Side-chain edits in a nanobody directed against YbeY

The starting design was a nanobody (VHH) of 123 residues that had no well-defined position on its target, the endoribonuclease YbeY from Gammaproteobacteria. Nothing was measured at the bench, and all structures and effects on binding are a model's predictions.

Target sequence: MTMQLDLQVVVSDPELPAAKDIEQWTRAALSIAEHPGGELTLRVVSEEEMSSFNLRFCGHHGSTNVLSFPVDDPPGITTGILGDILVCPAVLRREVAGSETPLAAHWAHMVVHGVLHLCGYDHQSECDAGVMEGLESDVLQGFGFTNPYRVS

Starting design: EVQLVESGGGVVQPGRSLRLSCAASGFTIFRYYMHWVRQAPGKGLEWIGNIDKFGDENYNPSLKSLVTISRDDSTNTLYLQMNSLRAEDTAIYYCARGLGSFARRNLKYLDYWGKGTLVTVSS

Residues are numbered sequentially along each chain, not by an antibody convention. In each round, the running best was edited and the variant was compared with it.

Round 1. Lys53→Val in CDR2 and Gly100→Met in CDR3 together lowered predicted affinity, and the starting design remained the running best. The first edit removed a positive charge, and the second put a long, nonpolar side chain at a flexible point in the loop. Neither design could be placed reliably on the target, so no contact explained the result.

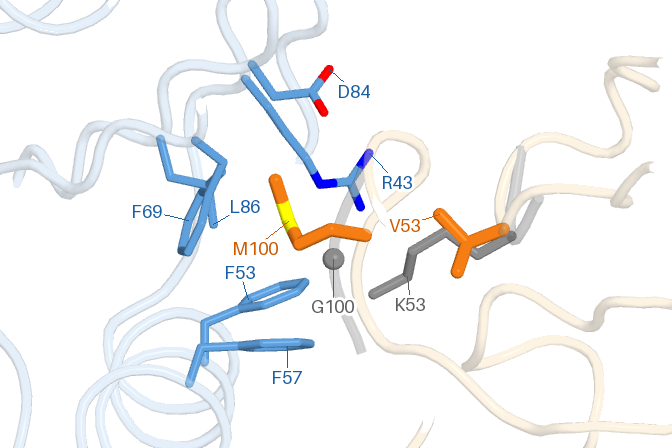
Lys53→Val and Gly100→Met near target Arg43, Phe53, Phe57 and Asp84, with the old binder laid onto the new pose, old side chains in gray, new ones in orange and target residues in blue. Only one of the repeated predictions is pictured each time, with dashes for its possible hydrogen bonds; the description keeps to bonds found in a majority of the models.

Round 2. With Tyr33→Lys in CDR1 and Gly100→Val in CDR3, the variant scored below the running best and was discarded. Its placement was as uncertain as its parent's. Both replacements of binder Gly100 had now accompanied a decline, which might mean that the loop needed the backbone freedom of glycine, although neither was tested alone.

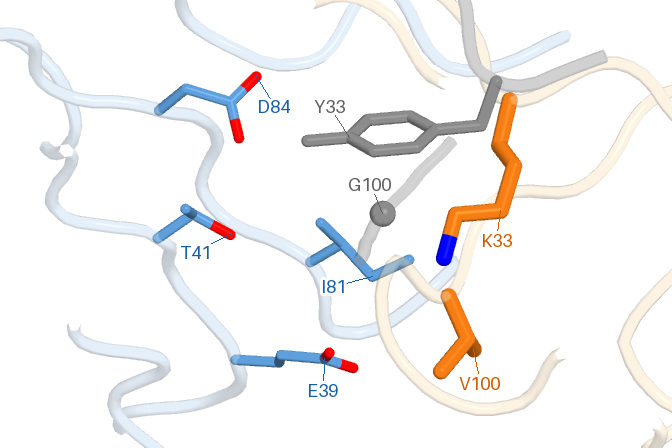
Gly100→Val and Tyr33→Lys, shown with target Glu39, Thr41, Ile81 and Asp84.

Round 3. The single edit Ser101→Lys in CDR3 was predicted to destabilize the complex and was not kept. A short hydroxyl side chain became a long, positively charged one, but the binder still found no settled orientation from which a cause could be read.

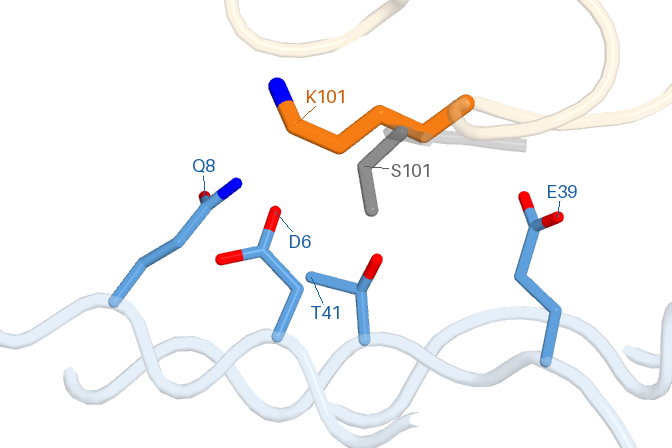
Ser101→Lys, shown with target Asp6, Gln8, Glu39 and Thr41.

Round 4. Phe30→Trp in CDR1 left predicted affinity about the same, so phenylalanine stayed. The edit enlarged the side chain while keeping it aromatic, and the way the binder met the target remained unresolved.

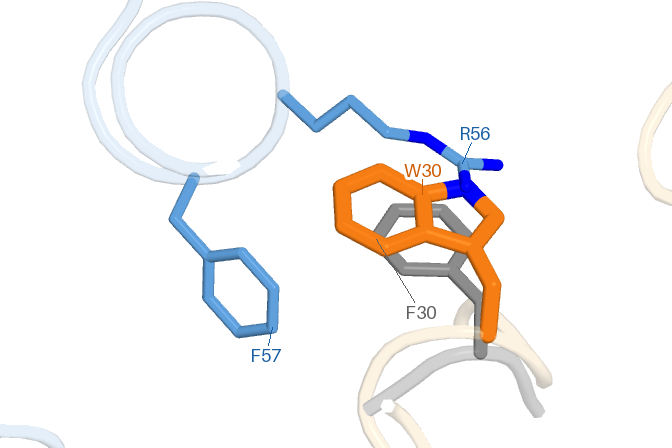
Phe30→Trp, shown with target Arg56 and Phe57.

Round 5. When Arg31→Ser in CDR1 was combined with Phe102→Lys in CDR3, predicted affinity fell, and the starting design again stood. One loop lost a positive charge, while the other gained one in place of an aromatic ring. With no dependable geometry for either complex, the loss could not be traced to either edit.

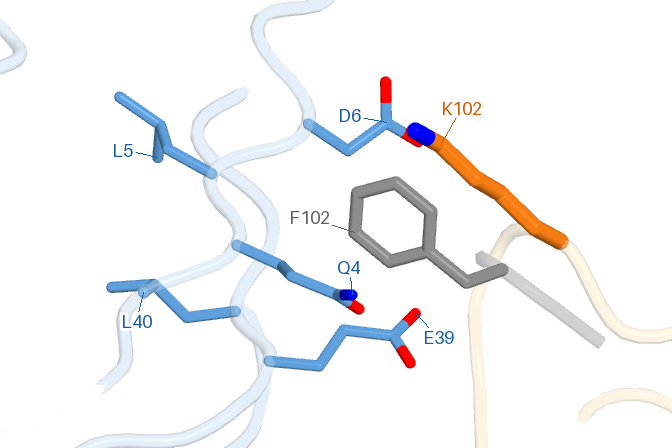
Phe102→Lys, shown with target Gln4, Leu5, Asp6, Glu39 and Leu40.

Round 6. When Ser101→Lys was combined with Tyr109→Gly, both in CDR3, predicted affinity rose, and the variant became the running best. The binder now took up a definite position. Its Lys101 lay against target Asp6, formed a salt bridge with it, and made a backbone hydrogen bond to target Glu39. Both target residues are acidic and lie in strands, a surface well matched to lysine. Binder Gly109 only grazed Thr79 and Ile81 in a target loop. Since Ser101→Lys alone had been unfavorable, Tyr109→Gly made the difference in this background, perhaps by removing an obstructing ring or letting CDR3 bend differently. Whether glycine would have helped without the lysine was not tested.

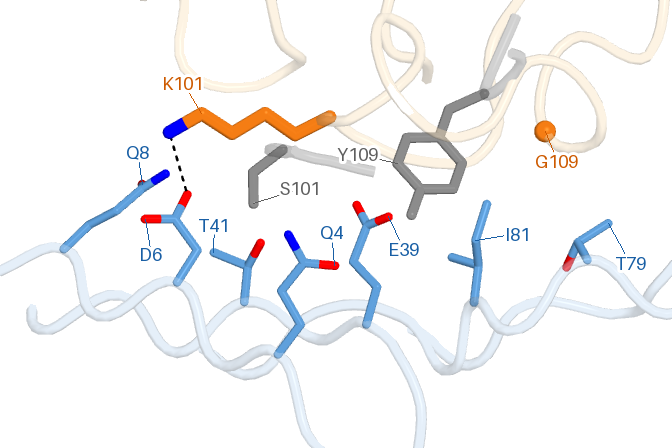
Ser101→Lys and Tyr109→Gly, shown with target Asp6, Glu39, Thr79, Ile81 and their neighbors.

Round 7. Asn106→Asp in CDR3 gave a lower predicted affinity than the running best and was dropped. The asparagine had formed a hydrogen bond to the backbone of target Thr79, whereas the variant could no longer be positioned with confidence. Aspartate is nearly the same shape, but it is charged and its side chain cannot donate a hydrogen bond, so the loss of a donor was a plausible cause.

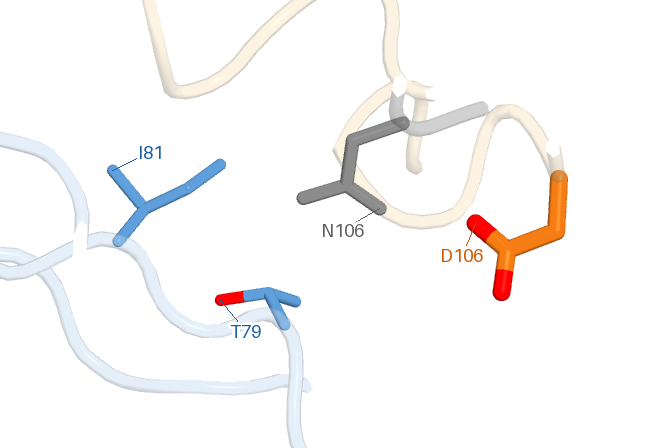
Asn106→Asp near target Thr79 and Ile81, with the variant laid onto the earlier design's pose.

Round 8. Lys108→Val in CDR3 was predicted to destabilize the complex, and lysine was retained. It had only brushed target Ile77, Thr78 and Thr79, yet the binder's placement became uncertain without it. Such light contact did not account for the outcome, which may instead have reflected a change in the shape of CDR3.

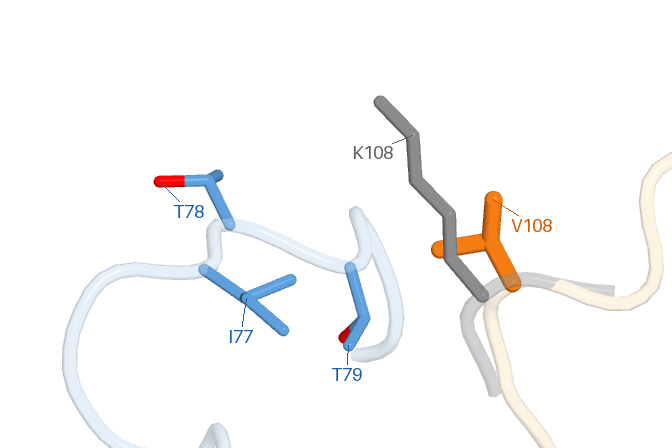
Lys108→Val, shown with target Ile77, Thr78 and Thr79.

Round 9. Phe30→Trp, tried again in the new background, made no appreciable difference to predicted affinity and was not adopted. Both rings rested against Arg56 and Phe57 in a helical part of the target. An aromatic face suits both the flat end of an arginine and another ring, and phenylalanine apparently supplied as much of it as this patch could use.

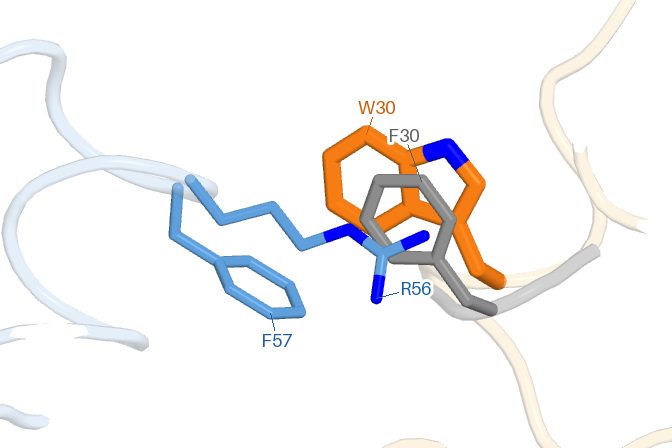
Phe30→Trp beside target Arg56 and Phe57.

Round 10. The Ala103→Ser variant, edited in CDR3, scored below the running best and was set aside. The alanine had made no persistent contact with the target, but with serine the complex lost its defined arrangement. The contacts offered no explanation, though an added hydroxyl can alter a loop's preferred conformation.

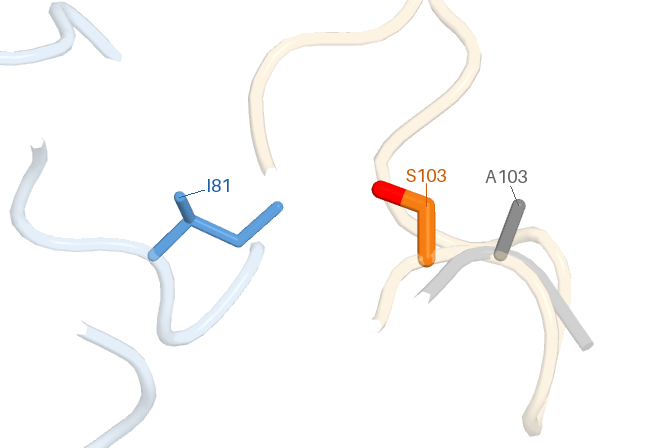
Ala103→Ser, shown with target Ile81.

Round 11. Thr28→Glu in CDR1 raised predicted affinity and was carried into the running best. Neither threonine nor glutamate touched the target consistently, so direct contact did not explain the gain. The new negative charge may have acted at a distance or influenced the conformation of CDR1.

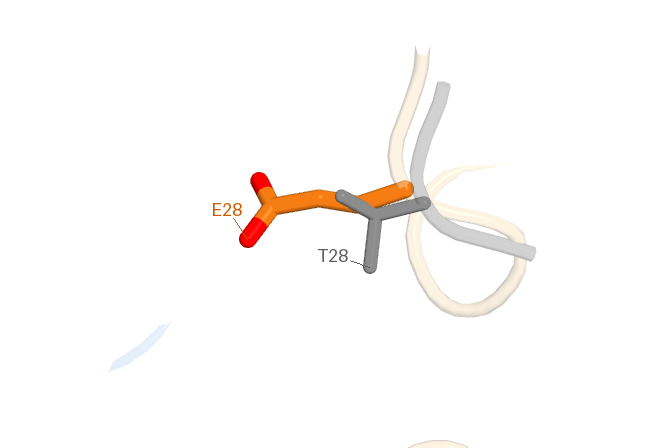
Thr28→Glu, with no target residue near enough to be drawn.

Round 12. With Leu99→Tyr and Phe102→Tyr, both in CDR3, predicted affinity fell sharply, and neither edit was kept. Binder Leu99 had leaned on target Val71, and its replacement reached target Ile81 as well. Binder Tyr102 still lay against target Gln4, Asp6 and Glu39, but it lacked the backbone hydrogen bond that phenylalanine had made to the glutamate. The bond from binder Asn106 to the backbone of target Thr79 also disappeared. One or both of the larger side chains probably shifted CDR3, at a cost in hydrogen bonding that the extra packing did not repay.

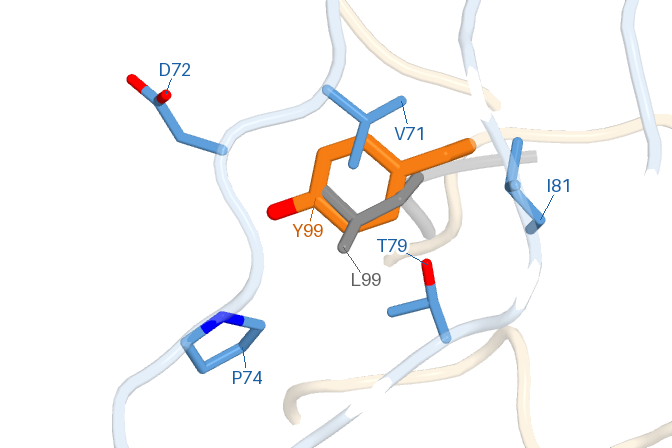
Leu99→Tyr, shown with target Val71, Asp72, Pro74, Thr79 and Ile81.

Round 13. Tyr33→Leu in CDR1 was predicted to destabilize the complex severely, and tyrosine stayed. It had both packed against and hydrogen-bonded to Asp84 on a target strand, while the leucine variant had no clear binding position. Leucine offers a carboxylate no polar partner, so the hydroxyl was likely important, although the ring was removed along with it. The decline in round 2, where lysine took this position alongside another edit, was consistent with a preference for tyrosine.

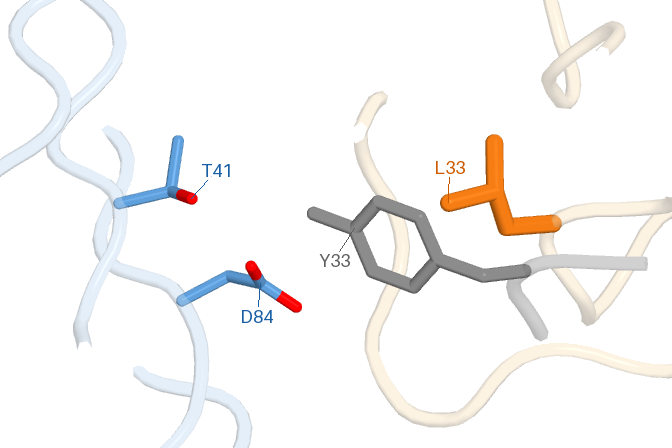
Tyr33→Leu, shown with target Thr41 and Asp84.

Round 14. Phe54→Trp in CDR2 gave a far higher predicted affinity, and the variant became the running best. Phenylalanine had nestled among target Arg43, Phe53, Asp84 and Leu86. Tryptophan kept these partners and also reached target Phe57 and Phe69, which suggested that its larger ring system better filled a mostly hydrophobic site formed by helix and strand residues. The gain came despite losses nearby: binder Arg31 gave up a hydrogen bond to the backbone of target Arg56, and binder Lys53 no longer packed against target Phe53 and Phe57. The same substitution at binder position 30 had reached no new partners and brought no benefit.

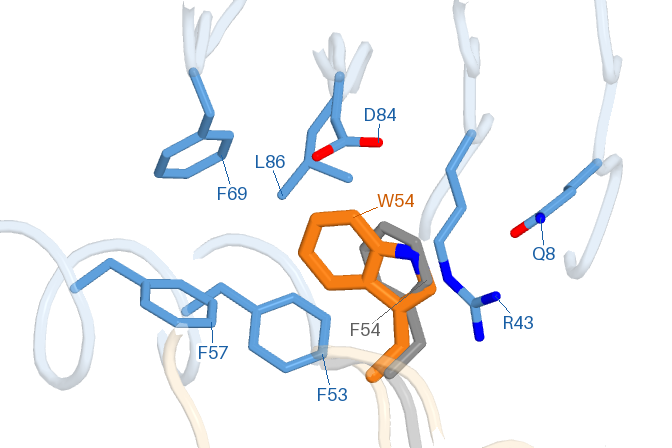
Phe54→Trp, shown with target Arg43, Phe53, Phe57, Phe69, Asp84 and Leu86.

Round 15. Phe30→Trp in CDR1 and Phe102→Thr in CDR3 together lowered predicted affinity, leaving the running best unchanged. Binder position 30 kept its contacts with target Arg56 and Phe57. Binder Thr102 preserved the backbone hydrogen bond to target Glu39 and bonded to it through the side chain too, but the ring's packing against target Gln4, Asp6 and Glu39 was gone. Elsewhere, binder Lys53 regained contact with target Phe57, while binder Arg31 lost its hydrogen bond to that residue's backbone. Because Phe30→Trp had been neutral in earlier backgrounds, the missing ring at position 102 was the likelier cause, though it was not isolated.

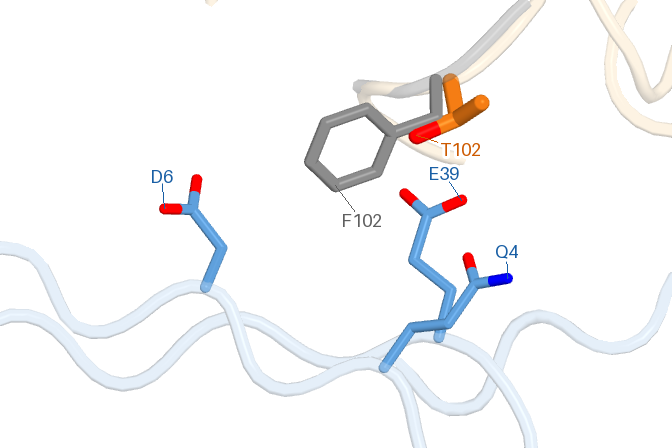
Phe102→Thr, shown with target Gln4, Asp6 and Glu39.

Round 16. The variant carrying Phe102→His and Lys108→Thr, both in CDR3, scored below the running best and was not taken forward. Histidine kept the packing and backbone hydrogen bond with target Glu39 and gained a hydrogen bond to target Gln4, but it no longer packed against that glutamine or target Asp6. Binder Thr108 skimmed only target Thr79, where lysine had also reached Ile77 and Thr78. Either edit could have been responsible, since changes at both positions had accompanied earlier declines.

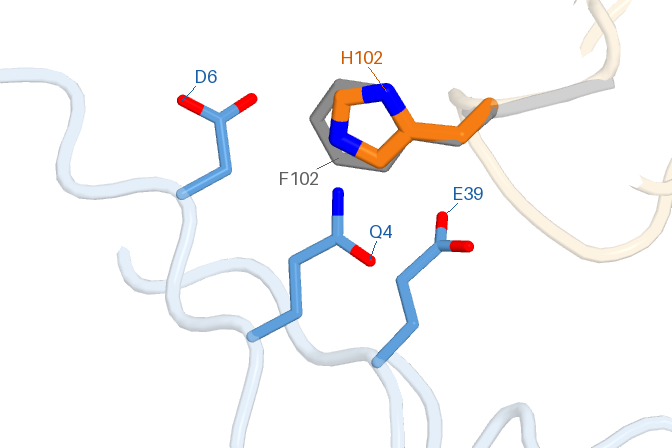
Phe102→His, shown with target Gln4, Asp6 and Glu39.

The best design overall was that of round 14, which carried Thr28→Glu, Phe54→Trp, Ser101→Lys and Tyr109→Gly. Its predicted affinity was far higher than that of the starting design, and its interface was modelled with confidence.

Final design: EVQLVESGGGVVQPGRSLRLSCAASGFEIFRYYMHWVRQAPGKGLEWIGNIDKWGDENYNPSLKSLVTISRDDSTNTLYLQMNSLRAEDTAIYYCARGLGKFARRNLKGLDYWGKGTLVTVSS

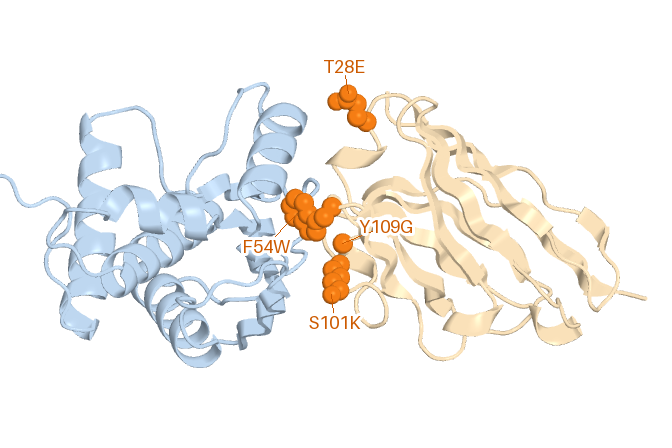
The whole final complex, with the target in pale blue, the binder in pale orange and the side chains that differ from the start as orange spheres.

Taken together, the predictions favored a large aromatic side chain at binder position 54, where tryptophan reached target Phe53, Phe57, Phe69 and Leu86, with polar partners for the charges around it. Binder Tyr33 hydrogen-bonded to target Asp84, and salt bridges joined binder Lys53 to target Asp84, binder Asp56 to target Arg43, and binder framework Asp73 to target Arg56. That arginine also lay near the like charge of binder Arg71, a possible repulsion that no round examined. On the target's helical surface, either phenylalanine or tryptophan served at binder position 30, while binder Arg31 engaged target Phe57.

In CDR3, the predictions favored Lys101 facing target Asp6 when glycine occupied binder position 109, and the amide of Asn106 facing the backbone of target Thr79. Binder Leu99 and Phe102 also appeared worth keeping, though the evidence came only from paired edits. Binder Glu28, Ala103 and Lys108 were preferred despite little or no contact, so such positions could not be assumed free to vary. The changes to avoid, on these predictions, were a purely aliphatic residue at binder position 33, an acid at 106, more polar substitutes for Phe102, and added bulk in CDR3 that came at the expense of its hydrogen bonds to the target.